The starting design was a 123-residue nanobody (VHH) that found no well-defined position on its target, large ribosomal subunit protein uL29 from Thermoplasma volcanium. All structures and mutational effects described here came from computation, not from experiment.

Target sequence: MLELRAKQIRQMSKEERQQTLKNLKESLLHERALVSMGGSSPSPGKVRSIRRQIARLLTVEREEKK

Starting nanobody: QVQLQESGGGLVQAGGSLRLSCTTSGFTSSLFEVSWFRQAPGEEREFVGAILRAVGTTDYADSVKGRFTISRDNAKNTFYLQMNSLKTEDTAVYYCAASRLIVEVISEDAEYWGQGTQVTVSS

Here is the predicted structure of the unmutated complex.
């Protein structure tokens, strides 16, 4: 699975990080909406991957504020 | 609202090269991932490769690693599949696909799909 890693996130501009965070949050919201509309739960690994990528992005942002 | 159009397909001799283009329109700056798939007659559609729009990171199916390269031109909203050392088994309809959402690299769950372009590799 192709995931954003901290190394790649550090190379991104501030604007690209903001757009990427929006995409990740929308993906998480979309996965939750699928469950709410009565569809089969999508892969649990996909939700974990999305959360992991969000966490990496926020961690890099926190590190760069130091 | 996002639209994809493949081009560049055609007939090529084995060992030859061909470059496919995937031109995107609509709200293309919101795209997260662009990927290529292919489908030969009587076969299931298979993953070829993908690129993350913002950072340019790529991944490829084992069957094409070292021969195919995905790149992007953000100014033209175009993604490319450079195919080198073509084999007859590369003959297929090639599709580009894109999503604002995270998809698994080998998944066919992308939000937007092109119509496909035929690539035929003759011996």
């Amino acid at each position: 699975m192709l995931e954003l890693r901290a190394k790649q996130i550090r190379q991104m501009s501030k604007e690209e990080r903001q757009q990427t965070l929006k995409n990740l949050k929308e993906s998480l919201l979309h996965e939750r909406a699928l469950v709410s509309m009565g569809g089969s739960s999508p892969s649990p690994g996909k939700v974990r991957s999305i959360r992991r990528q969000i966490a990496r992005l926020l961690t890099v942002e926190r590190e760069e504020k130091k | 609202q996002v639209q994809l159009q493949e081009s560049g397909g055609g007939l090529v001799q084995a060992g030859g090269s061909l470059r496919l283009s995937c031109t995107t329109s609509g709200f293309t700056s919101s795209l997260f991932e662009v990927s290529w798939f292919r489908q030969a007659p009587g076969e299931e559609r298979e993953f070829v490769g993908a690129i993350l729009r913002a950072v340019g990171t790529t991944d490829y199916a084992d069957s094409v690693k070292g021969r195919f390269t995905i790149s992007r031109d953000n100014a033209k909203n175009t993604f490319y599949l450079q195919m080198n050392s073509l084999k007859t088994e590369d003959t297929a309809v090639y599709y580009c696909a894109a999503s604002r959402l995270i998809v698994e690299v080998i998944s066919e769950d992308a939000e937007y799909w092109g119509q496909g372009t035929q690539v035929t590799v003759s011996s």

Numbering is sequential along each chain and follows no antibody scheme. Residues belong to the nanobody unless assigned to the target.

## Trial 1

The mutations p.Leu52Met and p.Asp59Trp in CDR2 accompanied p.Glu104Ser in CDR3; the original residues had no assignable contacts. The modelled interaction stayed equally poor. No reliable placement emerged, and the starting design remained the running best.

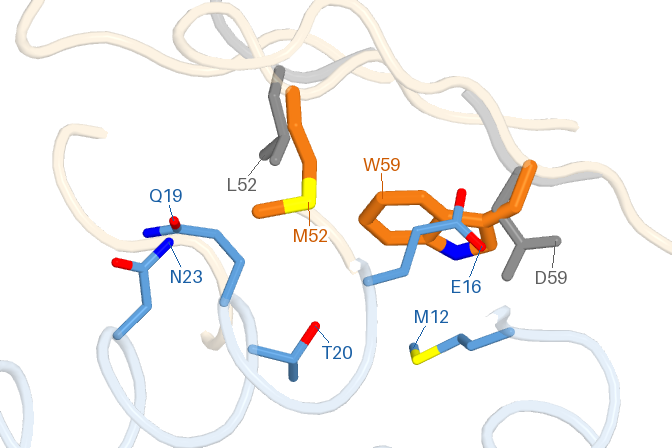
Mutations p.Leu52Met and p.Asp59Trp, with the old binder overlaid on the new pose, old side chains in gray, new ones in orange, and target Met12, Glu16, Gln19, Thr20 and Asn23 in blue. Here and below, any dashes link polar atoms that lie close in one sampled model; the text counts only contacts that most of the models share.

## Trial 2

On the same unplaced design, p.Leu52Phe added an aromatic ring, while p.Thr57Asp and p.Leu101Arg added charges. The prediction was no better. The nanobody still lacked a defined site, and the mutations were dropped.

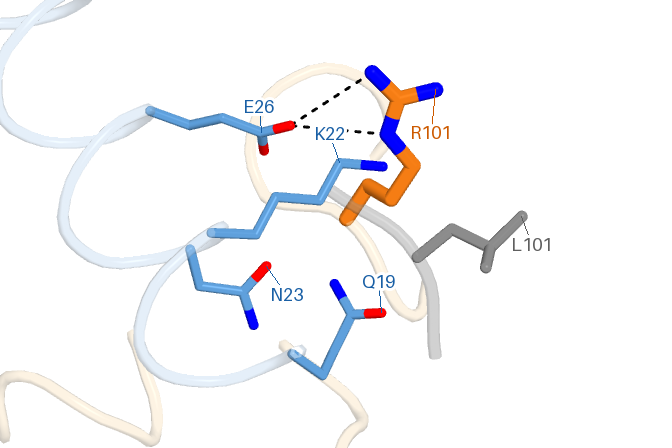
Mutation p.Leu101Arg with target Gln19, Lys22, Asn23 and Glu26, the old binder overlaid on the new pose.

## Trial 3

Next, p.Arg53Tyr, p.Ala54Leu and p.Val105Leu made CDR2 and CDR3 more hydrophobic at positions without known partners. The modelled interaction was as poor as before, its geometry remained uncertain, and the starting design was retained.

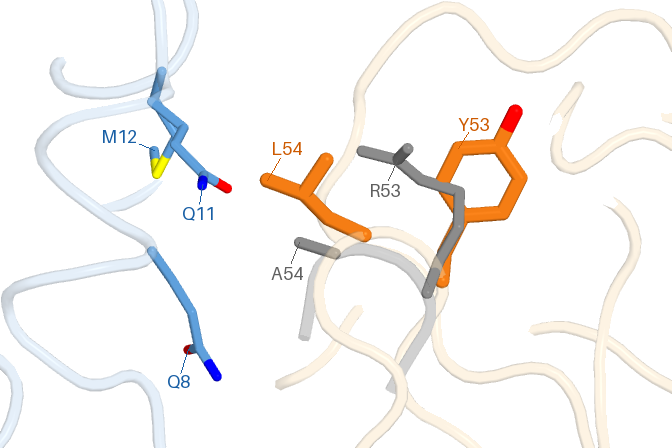
Mutations p.Arg53Tyr and p.Ala54Leu with target Gln8, Gln11 and Met12, the old binder overlaid on the new pose.

## Trial 4

The conservative mutations p.Ala54Ser, p.Glu104Asp and p.Glu111Gln also altered residues with no assignable contacts. They were expected to make little difference. The nanobody remained unplaced, and none was carried forward.

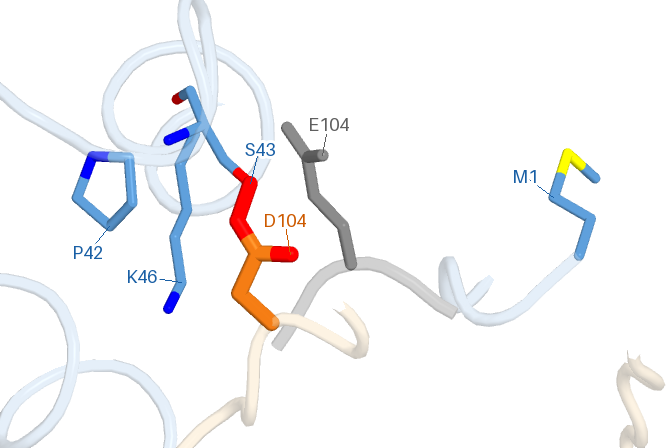
Mutation p.Glu104Asp with target Met1, Pro42, Ser43 and Lys46.

## Trial 5

Here p.Leu52Phe was paired with p.Ile102Val in CDR3, again on the unplaced starting design. The modelled interaction became far stronger, and this variant became the running best.

Phe52 lay against target Leu2, Glu3 and Leu4 in the N-terminal loop. Val102 nestled among target Met1 and the helical residues Ser27, Lys46 and Ile50, its backbone hydrogen bonding to target Ser27 and Lys46. The ring plausibly offered the leucines a broad nonpolar surface, while the shorter valine let CDR3 settle closely. Neither mutation was isolated, although Phe52 had not sufficed in trial 2.

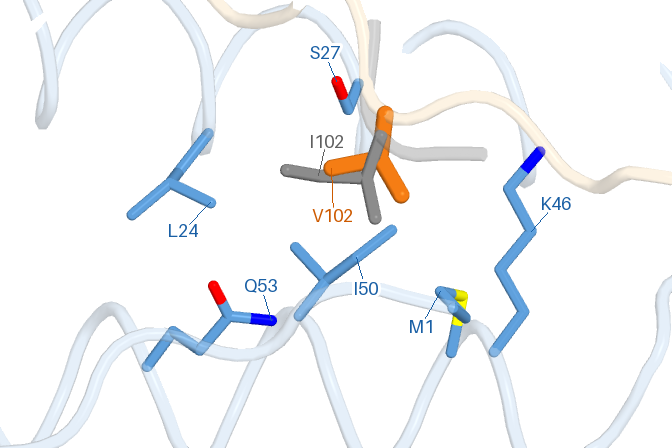
Mutation p.Ile102Val with target Met1, Ser27, Lys46 and Ile50.

## Trial 6

This trial combined p.Ala50Phe, p.Phe52Ile and p.Leu101Asn. Ala50 had touched target Leu2, Phe52 had covered target Leu2 through Leu4, and Leu101 had rested on target Glu26, Ser27 and His30. The modelled interaction became far weaker, and the set was discarded. No dependable pose remained; crowding at position 50 or loss of nonpolar surface at the other positions might have been responsible.

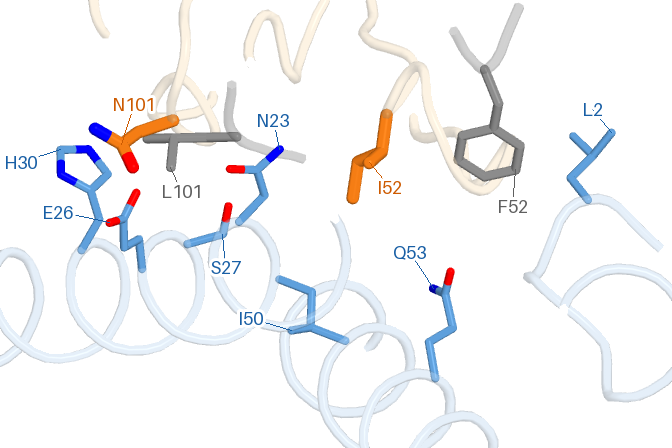
Mutations p.Phe52Ile and p.Leu101Asn with target Leu2, Glu26, Ser27 and His30.

## Trial 7

The mutations p.Phe52Val, p.Arg100Glu and p.Val102Ile replaced the ring on the target's N-terminal loop, an arginine grazing target Asn23, and the valine against the target's helices. Together they were expected to hurt greatly and were not kept. The nanobody lost its defined position, possibly because both side chains gained in trial 5 were gone, though the charge reversal may have contributed.

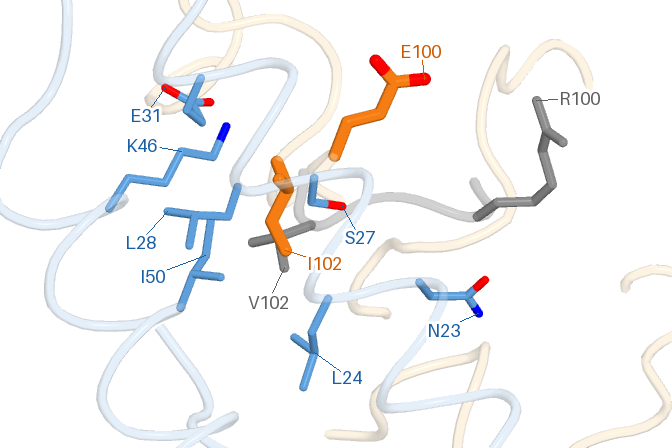
Mutations p.Arg100Glu and p.Val102Ile with target Asn23, Ser27, Lys46 and Ile50.

## Trial 8

The next set was p.Thr57Asp, p.Leu101Arg and p.Val105Tyr. Thr57 had brushed target Leu2 and Gln8, Leu101 had contacted target Glu26, Ser27 and His30, and Val105 had lacked a consistent partner. The modelled interaction grew stronger, giving a new running best.

Asp57 lay against target Gln8 and hydrogen bonded to it, while Arg101 kept contact with target Ser27 and His30. Tyr105 reached target Met1 and hydrogen bonded to the backbone of target Leu2. A carboxylate suits a glutamine amide, and tyrosine reaches farther than valine, so these added contacts probably underlay the joint gain.

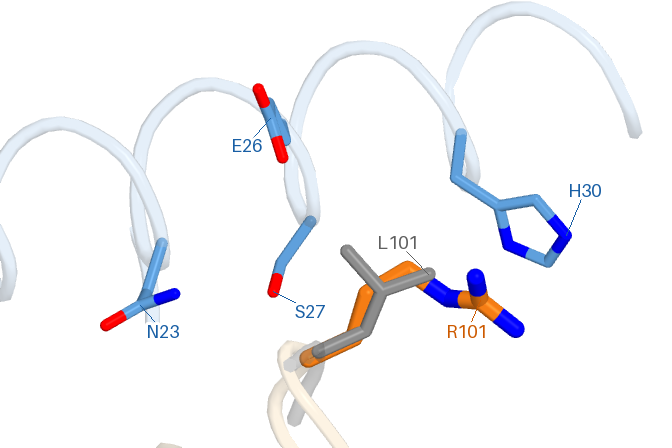
Mutation p.Leu101Arg with target Asn23, Glu26, Ser27 and His30.

## Trial 9

In CDR1, p.Ser29Trp was combined with p.Asp57Gly and p.Arg100Leu in the other loops. Ser29 had skimmed target Gln19, Asp57 had hydrogen bonded to target Gln8, and the Arg100 backbone to target Asn23. A much weaker modelled interaction left the running best unchanged. Placement became uncertain, perhaps through the added bulk or the loss of polar side chains.

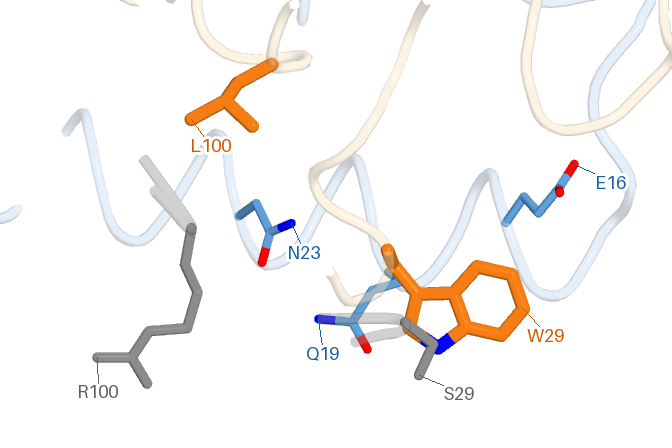
Mutations p.Ser29Trp and p.Arg100Leu with target Glu16, Gln19 and Asn23.

## Trial 10

This trial introduced p.Ala54Ser, p.Gly56Asp and p.Glu104Asp. Ala54 had lightly touched target Met12 and Glu16, Gly56 had no lasting contact, and Glu104 had hydrogen bonded to target Ser43 while lying against target Lys46. The set was expected to hurt severely and was dropped. No clear pose survived. Aspartate's shorter reach may have mattered, but it was not tested alone.

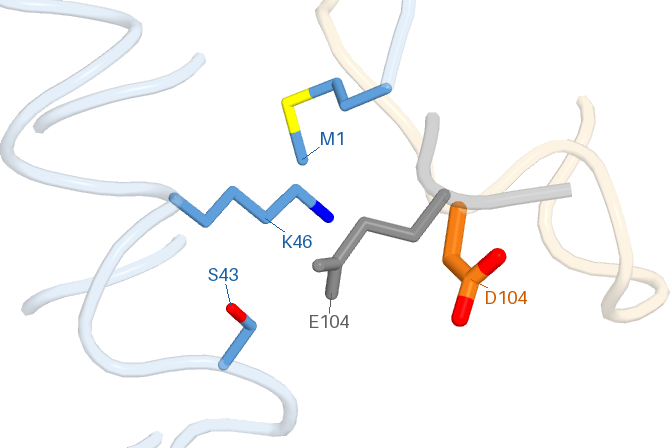
Mutation p.Glu104Asp with target Met1, Ser43 and Lys46.

## Trial 11

Here p.Glu104Asp recurred with p.Phe32Leu and p.Arg101Tyr. Phe32 in CDR1 had covered target Leu4, Thr20, Asn23 and Leu24; Arg101 had met target Ser27 and His30, and Glu104 target Ser43 and Lys46. The modelled interaction weakened, and the running best stood.

Leu32 retained only target Asn23, whereas Tyr101 added target Glu26. Asp104 still bonded to target Ser43 but no longer lay against target Lys46. Elsewhere, Tyr105 gained contact with target Leu2 as Glu33 lost it, and the hydrogen bonds from Asp57 and Arg100 disappeared. Reduced packing by the smaller side chains likely contributed.

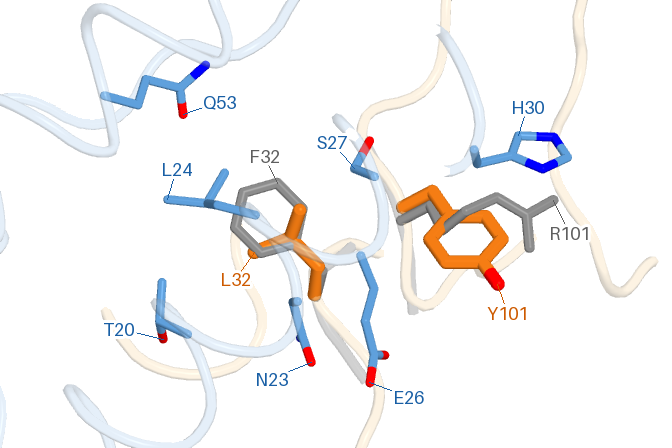
Mutations p.Phe32Leu and p.Arg101Tyr with target Thr20, Asn23, Leu24, Glu26, Ser27 and His30.

## Trial 12

The mutations were p.Gly56Asp, p.Val103Ser and p.Glu111Gln. Val103 had grazed target Met1, while Gly56 and Glu111 had no persistent target partners. The combination was expected to help and became the running best. Ser103 likewise only grazed target Met1, and Asp56 and Gln111 gained no stable partners, so these contacts did not explain the improvement.

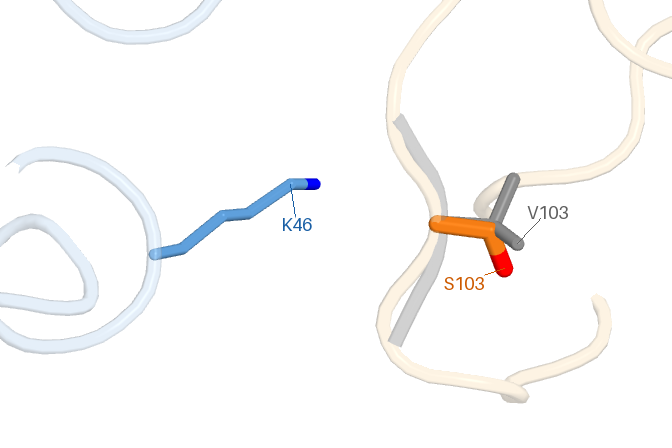
Mutation p.Val103Ser with target Lys46.

## Trial 13

Within CDR3, p.Ser99Thr, p.Glu104Asp and p.Asp109Glu each changed a side chain by one carbon. Ser99 had no regular partner, Glu104 had engaged target Met1, Ser43 and Lys46, and Asp109 had formed a salt bridge with that lysine. The modelled interaction weakened sharply, and the set was rejected. The pose became undefined despite unchanged charges, suggesting that side-chain geometry mattered around target Lys46.

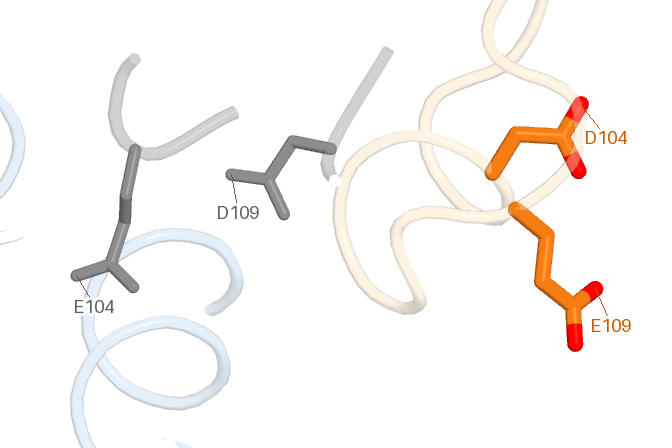
Mutations p.Glu104Asp and p.Asp109Glu, with the old binder overlaid on the new pose and no target residues drawn.

## Trial 14

Next came p.Ser30Gln, p.Val102Ile and p.Tyr105Phe. The Ser30 backbone had bonded to target Asn23, Val102 had sat among target Met1, Ser27, Lys46 and Ile50, and Tyr105 had engaged target Met1 and Leu2. These mutations were expected to hurt and were not retained.

Gln30 and Ile102 preserved their predecessors' contacts, so isoleucine could be accommodated. Phe105 touched target Met1 and Leu2 but, lacking a hydroxyl, lost the hydrogen bond to the latter's backbone, a plausible cost. Target Leu2 also exchanged contact with nanobody Glu33 and Asp59 for Ala50, and nanobody Arg101 gained a salt bridge to target Glu26.

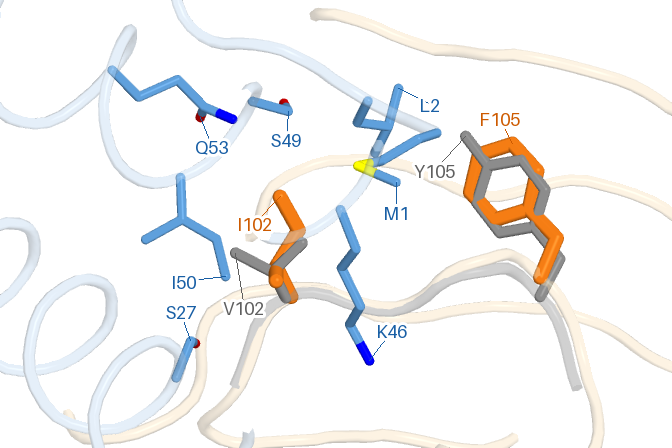
Mutations p.Val102Ile and p.Tyr105Phe with target Met1, Leu2, Ser27, Lys46 and Ile50.

## Trial 15

In CDR2, p.Ala50Trp, p.Val55Ile and p.Asp59Phe enlarged the side chains. Ala50 had brushed target Leu2, Asp59 had rested against it, and Val55 had contacted target Gln8 and Met12. The modelled interaction was far weaker, leaving the running best in place. No reliable pose remained, perhaps because the added rings overcrowded the space around target Leu2.

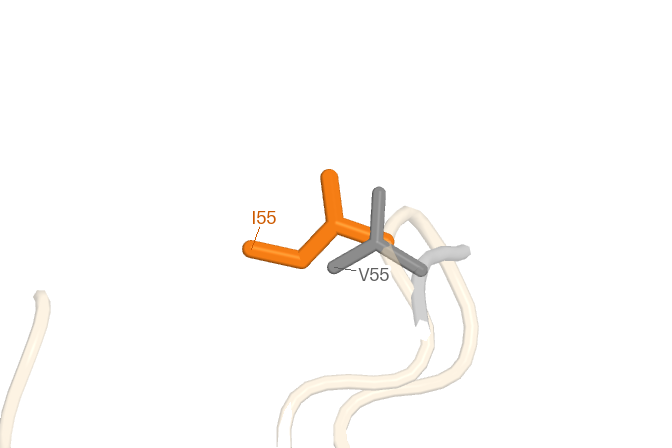
Mutation p.Val55Ile, with the old binder overlaid on the new pose and no target residues drawn.

## Final design and target preferences

The overall best design came from trial 12: QVQLQESGGGLVQAGGSLRLSCTTSGFTSSLFEVSWFRQAPGEEREFVGAIFRAVDDTDYADSVKGRFTISRDNAKNTFYLQMNSLKTEDTAVYYCAASRRVSEYISEDAQYWGQGTQVTVSS

It carried p.Leu52Phe, p.Gly56Asp, p.Thr57Asp, p.Leu101Arg, p.Ile102Val, p.Val103Ser, p.Val105Tyr and p.Glu111Gln. Its modelled interaction was far stronger than the starting design's, although the interface was predicted with only moderate confidence.

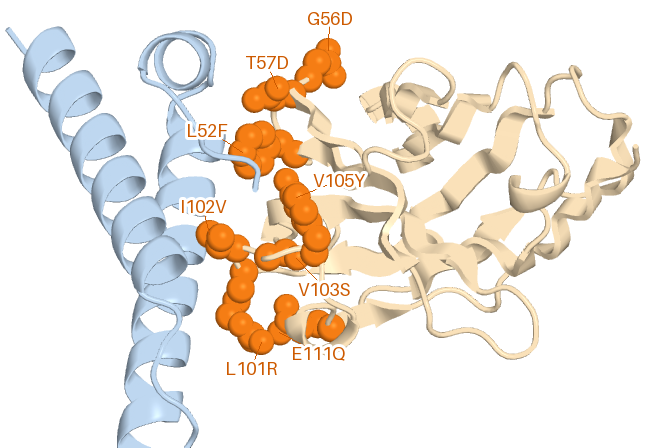
The whole final complex, with the target in pale blue, the nanobody in pale orange and side chains differing from the start as orange spheres.

The predictions favored aromatic side chains around the target's N-terminal loop: Phe52 on target Leu2 through Leu4, Phe32 spanning target Leu4, Asn23 and Leu24, and Tyr105 on target Met1, with a hydrogen bond to the neighboring backbone. Against the target's helices, they favored compact Val102, whose backbone bonded to target Ser27 and Lys46.

The favored polar contacts joined Asp57 to target Gln8, Arg100 to target Asn23 and Glu26, Glu104 to target Ser43, and Asp109 to target Lys46. Because mutations came in groups, what to avoid remained an inference: the predictions disfavored aliphatic replacements at positions 32 and 52, bulky rings at 50, isoleucine at 102, aspartate at 104 and loss of the hydroxyl at 105.